The target was HypA, an archaeal hydrogenase maturation factor.

Target sequence: MVHEWALAESIVKTVLDIAKERKIKSVLSVEIAIGQLQQIELDILKDALNELKRGTLLEKAKFIFVEEEAEFQCRNCNNIWKFSDVKKDLKADEAEAIHFIPELAHVFIKCPRCGSPDFIVLKGRGIRISAIRGVTNGSPSFDNS

Starting antibody Fv, numbered sequentially along each chain: VH: QVQLQESGPGLVKPSETLSLTCTVSGFSLDVYSYHWVRQAPGKGLEWLGVIFYDGRTHYNTPFTSRLTISVDTSKNQFSLKLSSVTAADTAVYYCARLDLTSFAHWGQGTLVTVSS VL: EIVLTQSPDFQSVTPKEKVTITCRASQSVRYNLHWYQQKPDQSPKLLIKHAAILESGIPSRFSGSGSGTDFTLTINSLEAEDAATYYCQQSSGYPYTFGQGTKLEIK

Structure prediction before any mutation:
């Protein structure tokens, strides 16, 4: 609740600052990448964004949400893999458990090359603005962040 | 840092027009909305109206016939005009910036007295 | 228009005690309820936004809770500098409105 509203405020302020810096006259859409391992109440975030955009340059903008796939790097052999590379080796309840409690990735996932359970998460945590689409001087523009 | 500063006459005669200017520094007017709020001596806060980034306005119902809020983006200023004032319009007038849904930045306030 | 009714209008409180101030809205404002502190001859100062989010630089003894129509501002251990008038304000719809204020004194 409070987390999602604070995040929504940060997103709207960031997009408004970028739009001002880039002289965007009308924001058409904002693409938000959400890490696969990021714990977030998406419906609450969507509701907050829709409220906070009112009366701003973002009032008519569409928010688009995309999932950023988790990537891992083995500490033992330096192999890099994606969640999809090991998902078939998980039981359905294990995959679902990681979805709700991302920290359980370290319980169920091992390096597919060497079997080590000792790895770091390279991607799949956090939330970022991946693209802003808008109009400047009468032409559409696109900004990847 | 964002700073707001009210300026204008502190004394206005009844039936005349109260006119105030808010100068904004540290931030451009063209992204957020800017508001006027007043407080009669010893009383609570009263929201008067807003001007949006695109020049649209919305006024509190009792003021729709008397209140004009305008913006001059070249000077980074927005203004209030309240016509046909009476003693009931004596108040401290604040300008404020709405940081999305809340007033995080306020001017210092300026007392305007309506008196003969 | 959305009316905000604060309770109490006035409270005199011993230092270090817990203070609770309530704000009731005449219709749901969801989480669009904010709290301000105003000391004599000063501008209002934002304390709490979106019902429960502490504004940067505000002491952690201040907290807010509630949603919909019933909201509470809490000061967990009152300090002398907290003597002020407190206002709730809704941003759910125009006109924006403030509560009538709660004056807090230290005994």
């Amino acid at each position: 609740m409070v987390h999602e509203w604070a995040l929504a405020e940060s997103i709207v302020k960031t997009v408004l600052d970028i739009a001002k810096e880039r002289k965007i006259k009308s924001v058409l859409s904002v693409e938000i990448a959400i890490g696969q391992l990021q714990q977030i109440e998406l419906d609450i975030l969507k509701d907050a964004l829709n409220e906070l955009k009112r009366g701003t340059l973002l009032e008519k903008a569409k928010f688009i949400f995309v999932e950023e796939e988790a990537e891992f790097q083995c500490r033992n052999c330096n192999n890099i893999w994606k969640f999809s590379d090991v998902k078939k080796d998980l039981k359905a309840d294990e995959a679902e458990a990681i979805h709700f409690i991302p920290e359980l990735a370290h319980v169920f996932i091992k390096c597919p090359r060497c079997g080590s359970p000792d790895f770091i998460v390279l991607k799949g945590r956090g939330i970022r603005i991946s693209a802003i689409r808008g109009v400047t001087n009468g032409s559409p523009s696109f900004d990847n962040s | 840092q964002v700073q707001l500063q009210e300026s204008g006459p502190g004394l206005v005669k009844p039936s005349e027009t109260l006119s105030l200017t808010c100068t904004v520094s540290g931030f451009s007017l063209d992204v957020y909305s800017y508001h006027w709020v007043r407080q009669a001596p010893g009383k609570g806060l009263e929201w008067l109206g807003v001007i949006f980034y695109d020049g649209r306005t919305h006024y509190n119902t009792p003021f729709t016939s008397r209140l004009t809020i305008s913006v001059d983006t070249s000077k980074n200023q927005f203004s209030l005009k309240l016509s046909s004032v009476t003693a009931a319009d004596t108040a401290v007038y604040y300008c404020a910036r709405l940081d999305l849904t809340s007033f995080a930045h306020w001017g210092q306030g300026t007392l305007v007295t309506v008196s003969s | 228009e959305i009316v905000l009714t604060q309770s109490p209008d006035f409270q005199s409180v011993t230092p270090k005690e817990k203070v609770t101030i309530t704000c009731r809205a005449s219709q749901s404002v969801r989480y669009n309820l904010h709290w301000y502190q105003q000391k004599p001859d000063q501008s209002p100062k934002l304390l709490i936004k979106h019902a429960a989010i502490l504004e940067s630089g505000i002491p952690s003894r201040f907290s807010g809770s509630g949603s919909g129509t019933d909201f509470t501002l809490t000061i967990n251990s009152l300090e002398a500098e907290d003597a002020a008038t407190y206002y709730c304000q809704q941003s759910s719809g125009y006109p924006y409105t403030f509560g009538q204020g709660t004056k807090l004194e230290i005994k």

All structures and changes in binding described here were computed, not measured.

The first mutant combined VH Y53F and VH L100F. In the starting design, VH Tyr53 rested against the target's Gly55, Thr56 and Leu57, while VH Leu100 sat among its helical residues Glu9, Val12, Lys13 and Leu52. Predicted target engagement was reduced, so the start remained the current lead. No reliable bound structure emerged, and either the lost hydroxyl or the bulkier ring could have been responsible.

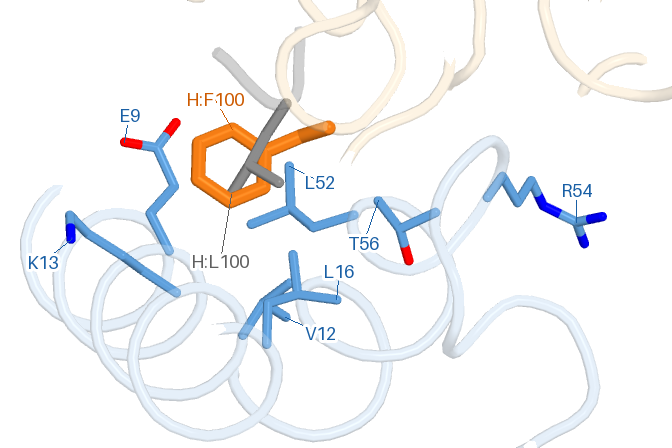
VH L100F near target Glu9, Val12, Lys13 and Leu52, with the old side chain in gray, the new one in orange and target residues in blue. The close-ups each come from a single predicted structure, whose polar contacts are dashed; a bond that most other predictions lack is treated as absent in the text.

Next came VH S28G in CDR-H1 and VL R30Q in CDR-L1. The serine had only grazed target Lys20, whereas the arginine formed a salt bridge with target Asp47. The antibody's modelled grip loosened. Its placement was uncertain, but losing a charge pair and making a loop more flexible were both plausible costs.

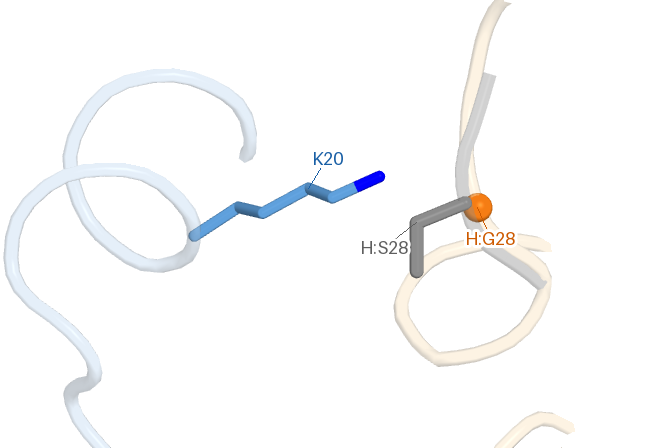
VH S28G beside target Lys20.

VH F27R and VH Y32H both altered CDR-H1, where Phe27 brushed target Asp17 and Tyr32 leaned on target Leu16. Compared with the current lead, this mutant showed a large loss of predicted affinity. The complex could not be modelled with confidence. Arginine may have been repelled by nearby target Lys20, and histidine may have covered the leucine less well.

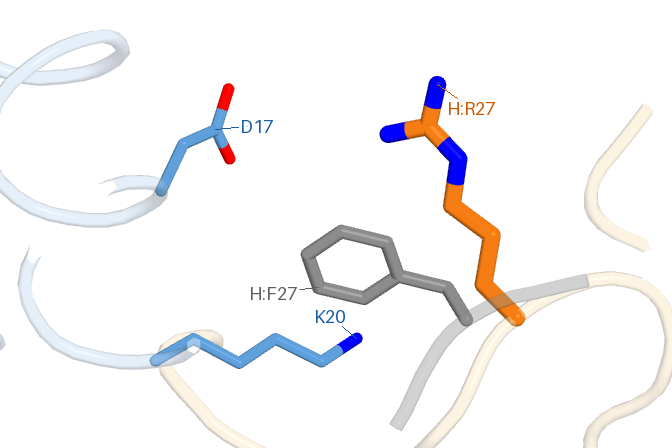
VH F27R with target Asp17 and Lys20.

In CDR-L1, VL R30G and VL Y31R replaced the arginine paired with target Asp47 and the tyrosine lying against target Met1 and Trp5. After these mutations, computed affinity fell below that of the current lead. There was again no trustworthy structure, though giving up both a salt bridge and an aromatic contact could account for the drop.

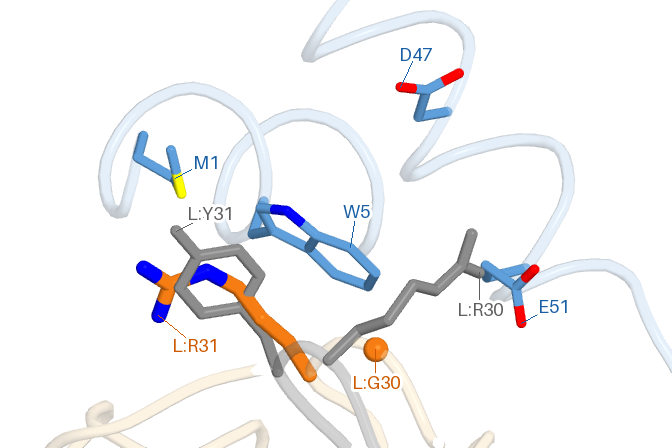
VL R30G and Y31R near target Met1, Trp5, Asp47 and Glu51.

VH F27D changed only the phenylalanine that had lightly touched target Asp17. Predicted binding was better, and this mutant became the current lead. The aspartate formed a salt bridge with target Lys20, and VH Val31 gained a backbone-to-backbone hydrogen bond with target Leu57, although VL Tyr31 lost its packing against target Trp5 and VL Ile53 against target Ala6. Trading an underused ring for a complementary charge probably drove the gain. That reading also fitted the poor result of the earlier double mutant, which put a positive charge here.

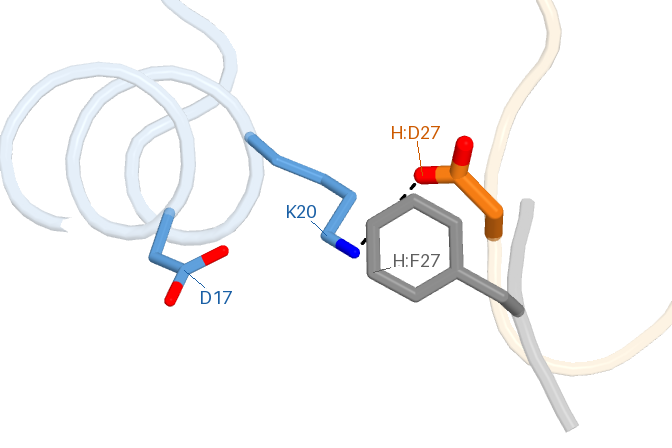
VH F27D with target Asp17 and Lys20.

On that background came VH T101L in CDR-H3 and VL S92E in CDR-L3. The threonine had packed against target Leu52, and the serine just reached target Arg54. According to the prediction, this mutant bound better than the current lead, and both mutations were kept. VH Leu101 now lay against target Glu51. However, VL Glu92 sat near that same negative residue, VL Arg30 came close to the positive target Arg54, and VL Ile53 left target Val2. The leucine's larger nonpolar surface may have outweighed these drawbacks, but the pair did not separate the two contributions.

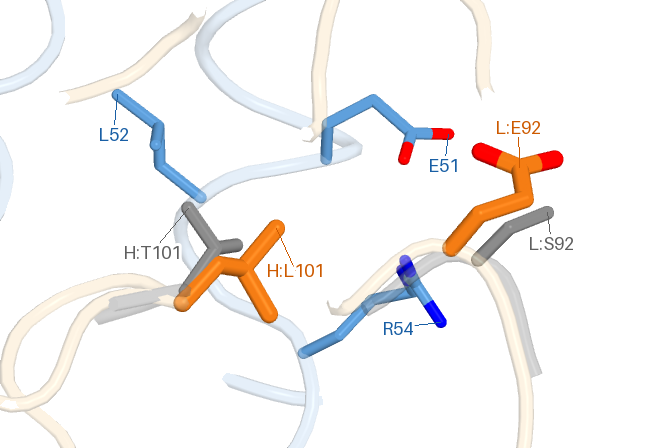
VH T101L and VL S92E around target Glu51, Leu52 and Arg54.

VH R56F replaced a CDR-H2 arginine that formed a salt bridge with target Glu59. The predicted effect was sharply reduced engagement relative to the current lead. No dependable bound arrangement was found. Phenylalanine cannot pair with a carboxylate, so the missing positive charge was the likeliest cause.

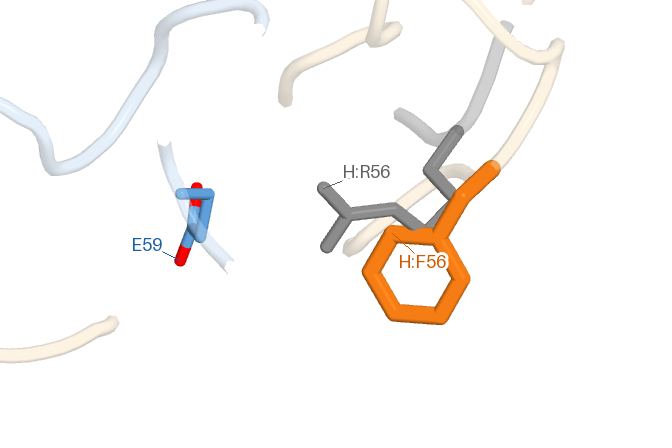
VH R56F beside target Glu59.

Another mutant joined VH Y32Q with VL N32Y. The VH tyrosine had covered target Leu16, and the VL asparagine had hydrogen-bonded to target Glu51. The computed hold on the target became much looser. Locally, both replacements looked reasonable: the glutamine kept the Leu16 contact and hydrogen-bonded to target Lys20, while the new tyrosine kept the bond to Glu51 and packed against it and target Trp5. Elsewhere, though, VL His50 lost target Trp5 and Leu52, and VH Leu101 lost Glu51. The added ring may have made its contacts at its neighbours' expense.

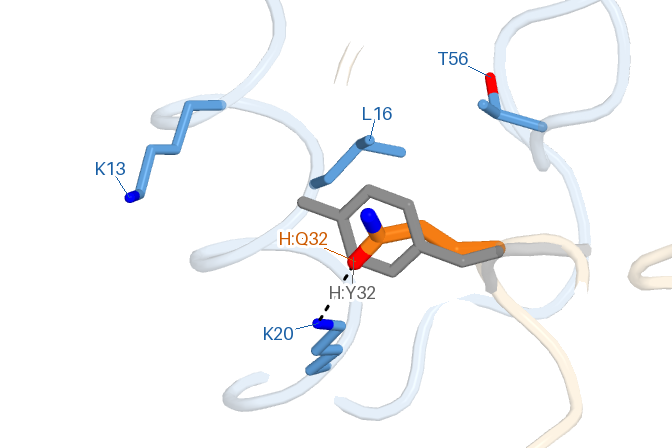
VH Y32Q among target Lys13, Leu16, Lys20 and Thr56.

VH F52N and VL I53M changed the second CDR of each chain, where the phenylalanine had rested on target Gly55 and the isoleucine on target Trp5. Compared with the current lead, the mutant gained predicted affinity, and both mutations were carried forward. The methionine reached target Ala6 as well as Trp5. The asparagine only skimmed target Gly55 and Glu59, but VH Ser33 gained a backbone-to-backbone hydrogen bond with Gly55. A smaller residue may have let the target loop settle closer, or the flexible methionine may have fitted the helix better; neither was tested alone.

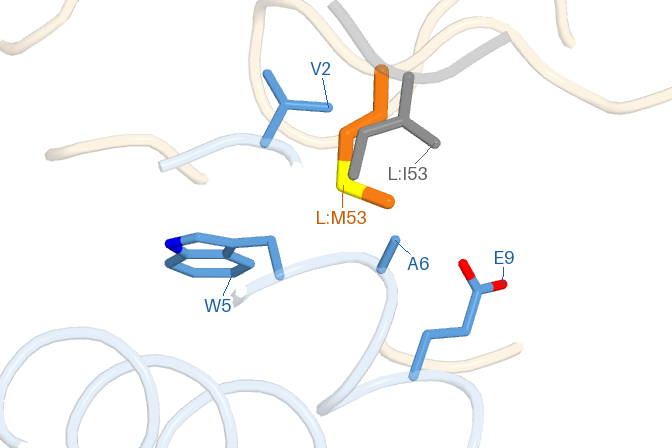
VL I53M near target Val2, Trp5, Ala6 and Glu9.

VH S33H and VL H50L then replaced that backbone-bonded serine and the CDR-L2 histidine lying against target Trp5 and Leu52. After these mutations, expected affinity dropped far below the current lead's. VH His33 packed against target Gly55 without the hydrogen bond, VL Leu50 held only Trp5, and VL Met53 lost target Ala6. Both sites seemed to fit less closely, so either could have contributed.

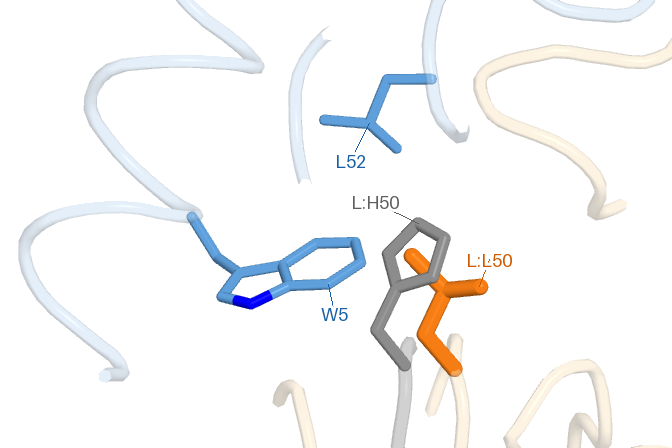
VL H50L with target Trp5 and Leu52.

VH L100R swapped the CDR-H3 leucine nestled among target Glu9, Val12, Lys13 and Leu52. Modelled binding was worse than that of the current lead. Yet the arginine kept those neighbours and added a salt bridge to Glu9 and a hydrogen bond to its backbone, so the contacts alone did not explain the result. Pulling a charged group out of water into a partly hydrophobic site may have cost more than the new bonds repaid.

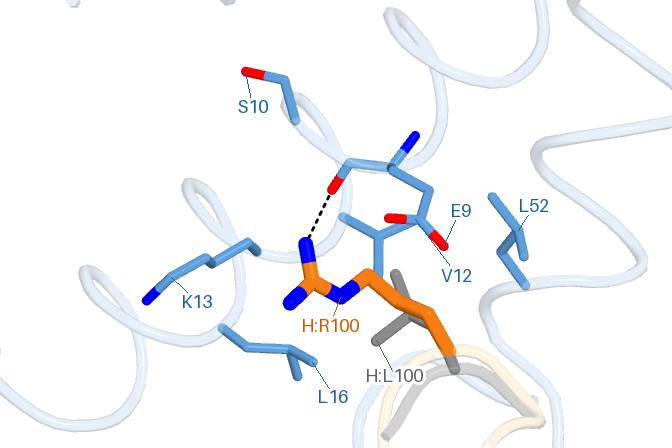
VH L100R among target Glu9, Val12, Lys13 and Leu52.

VH S33Y and VL H50G revisited the serine bonded to target Gly55 and the histidine touching target Trp5 and Leu52. The prediction had this mutant binding far worse than the current lead. The tyrosine preserved the backbone bond, packed against target Gly55 and Thr56, and hydrogen-bonded to target Glu59. The glycine made no lasting contact, while VH Tyr53 lost Glu59 and VL Met53 lost target Ala6. Removing the histidine ring was a plausible cause, although both mutants that did so also enlarged VH Ser33.

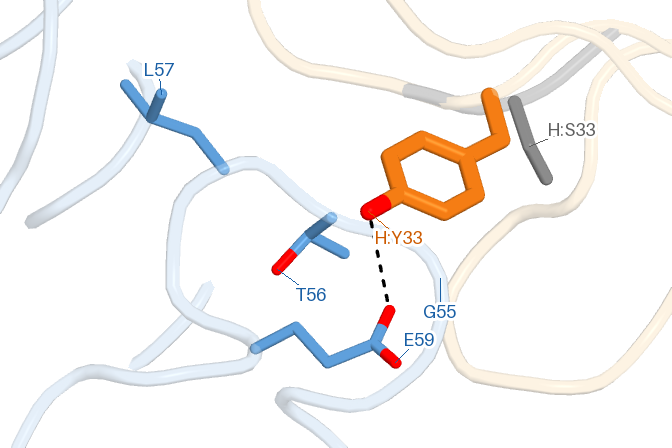
VH S33Y beside target Gly55, Thr56, Leu57 and Glu59.

VH H58D was paired with the reversion VL E92S. The CDR-H2 histidine had no stable target contact, while the glutamate sat near target Glu51 and made a backbone hydrogen bond with target Arg54. Predicted engagement was comparable, and the current lead was retained. VH Asp58 also made no lasting contact, and VL Ser92 only brushed Arg54. VL Arg30 moved away from Arg54 and packed against Glu51. Relief of charge repulsion may have offset the lost bond, hinting that VH T101L had mattered more than VL S92E earlier.

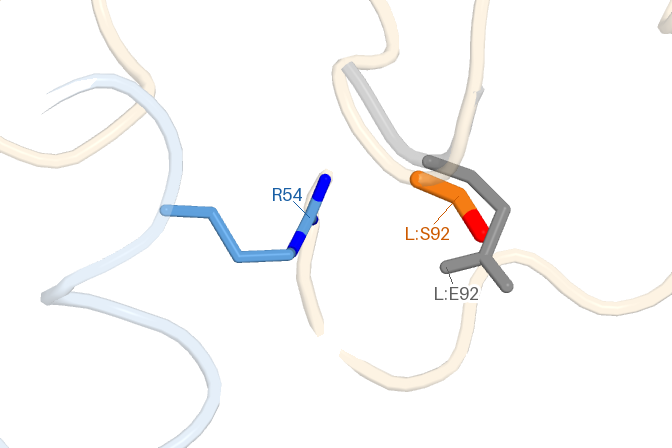
VL E92S beside target Arg54.

VL K49V and VL S91Q replaced a framework lysine, salt-bridged to target Glu9 but close to target Lys13, and a CDR-L3 serine with a backbone hydrogen bond to target Arg54. The predicted grip weakened relative to the current lead. Neither new residue kept steady contact, and VH Leu101 shifted from target Glu51 and Arg54 to Trp5 and Leu52. The lost polar interactions probably outweighed any relief from separating like charges.

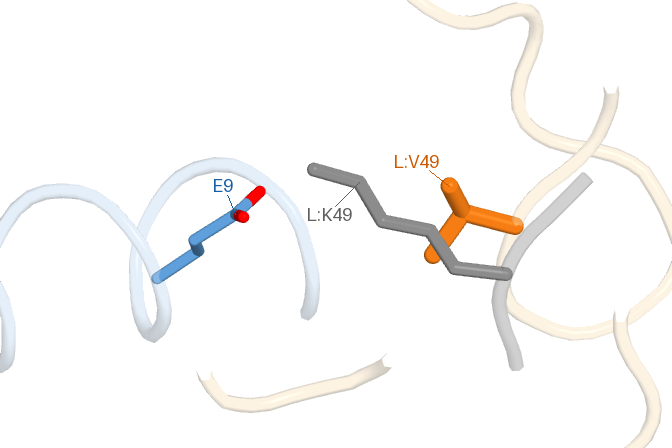
VL K49V beside target Glu9.

The best design overall carried VH F27D, F52N and T101L with VL I53M and S92E. It was predicted to bind far better than the start, with a confidently modelled interface.

Its sequence: VH: QVQLQESGPGLVKPSETLSLTCTVSGDSLDVYSYHWVRQAPGKGLEWLGVINYDGRTHYNTPFTSRLTISVDTSKNQFSLKLSSVTAADTAVYYCARLDLLSFAHWGQGTLVTVSS VL: EIVLTQSPDFQSVTPKEKVTITCRASQSVRYNLHWYQQKPDQSPKLLIKHAAMLESGIPSRFSGSGSGTDFTLTINSLEAEDAATYYCQQSEGYPYTFGQGTKLEIK

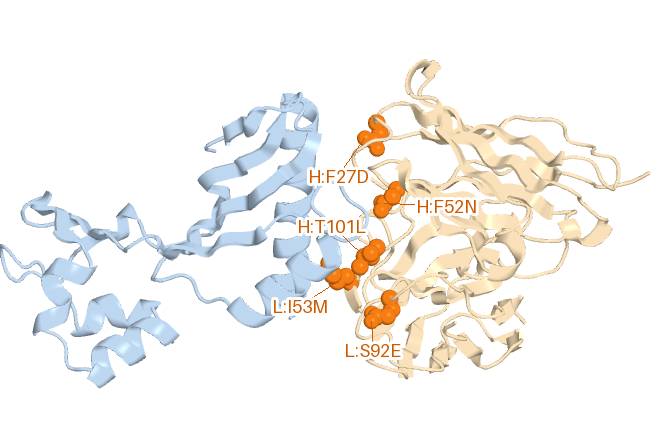
The final complex, with the target in pale blue, the antibody in pale orange and side chains that differ from the start as orange spheres.

Along HypA's helices, the predictions favored uncharged packing flanked by matching charges. VH Leu100 sat against target Val12 and Leu52, VH Val31 and Tyr32 covered target Leu16, and VH Leu101 lay along target Glu51 and Arg54. The ring of VL His50 and the flexible VL Met53 shared target Trp5. Around them, the clearest preference was for an acid at VH 27 facing target Lys20, with VL Lys49 pairing with target Glu9, and VL Arg30 and Asn32 meeting Glu51.

Along the target loop from Arg54 to Glu59, the favored design used small residues making backbone hydrogen bonds, namely VH Val31, VH Ser33 and VL Ser91, beside a compact VH Asn52 and an aromatic VH Tyr53. Arginine was strongly preferred to phenylalanine at VH 56, although its salt bridge was not among the final contacts.

The predictions disfavored arginine at VH 100 and, less certainly because the mutations came in pairs, a positive charge at VH 27, bulky rings at VH 33 or VL 32, and removal of VL His50. Extra contacts at one position were a poor guide to predicted affinity when other residues lost theirs.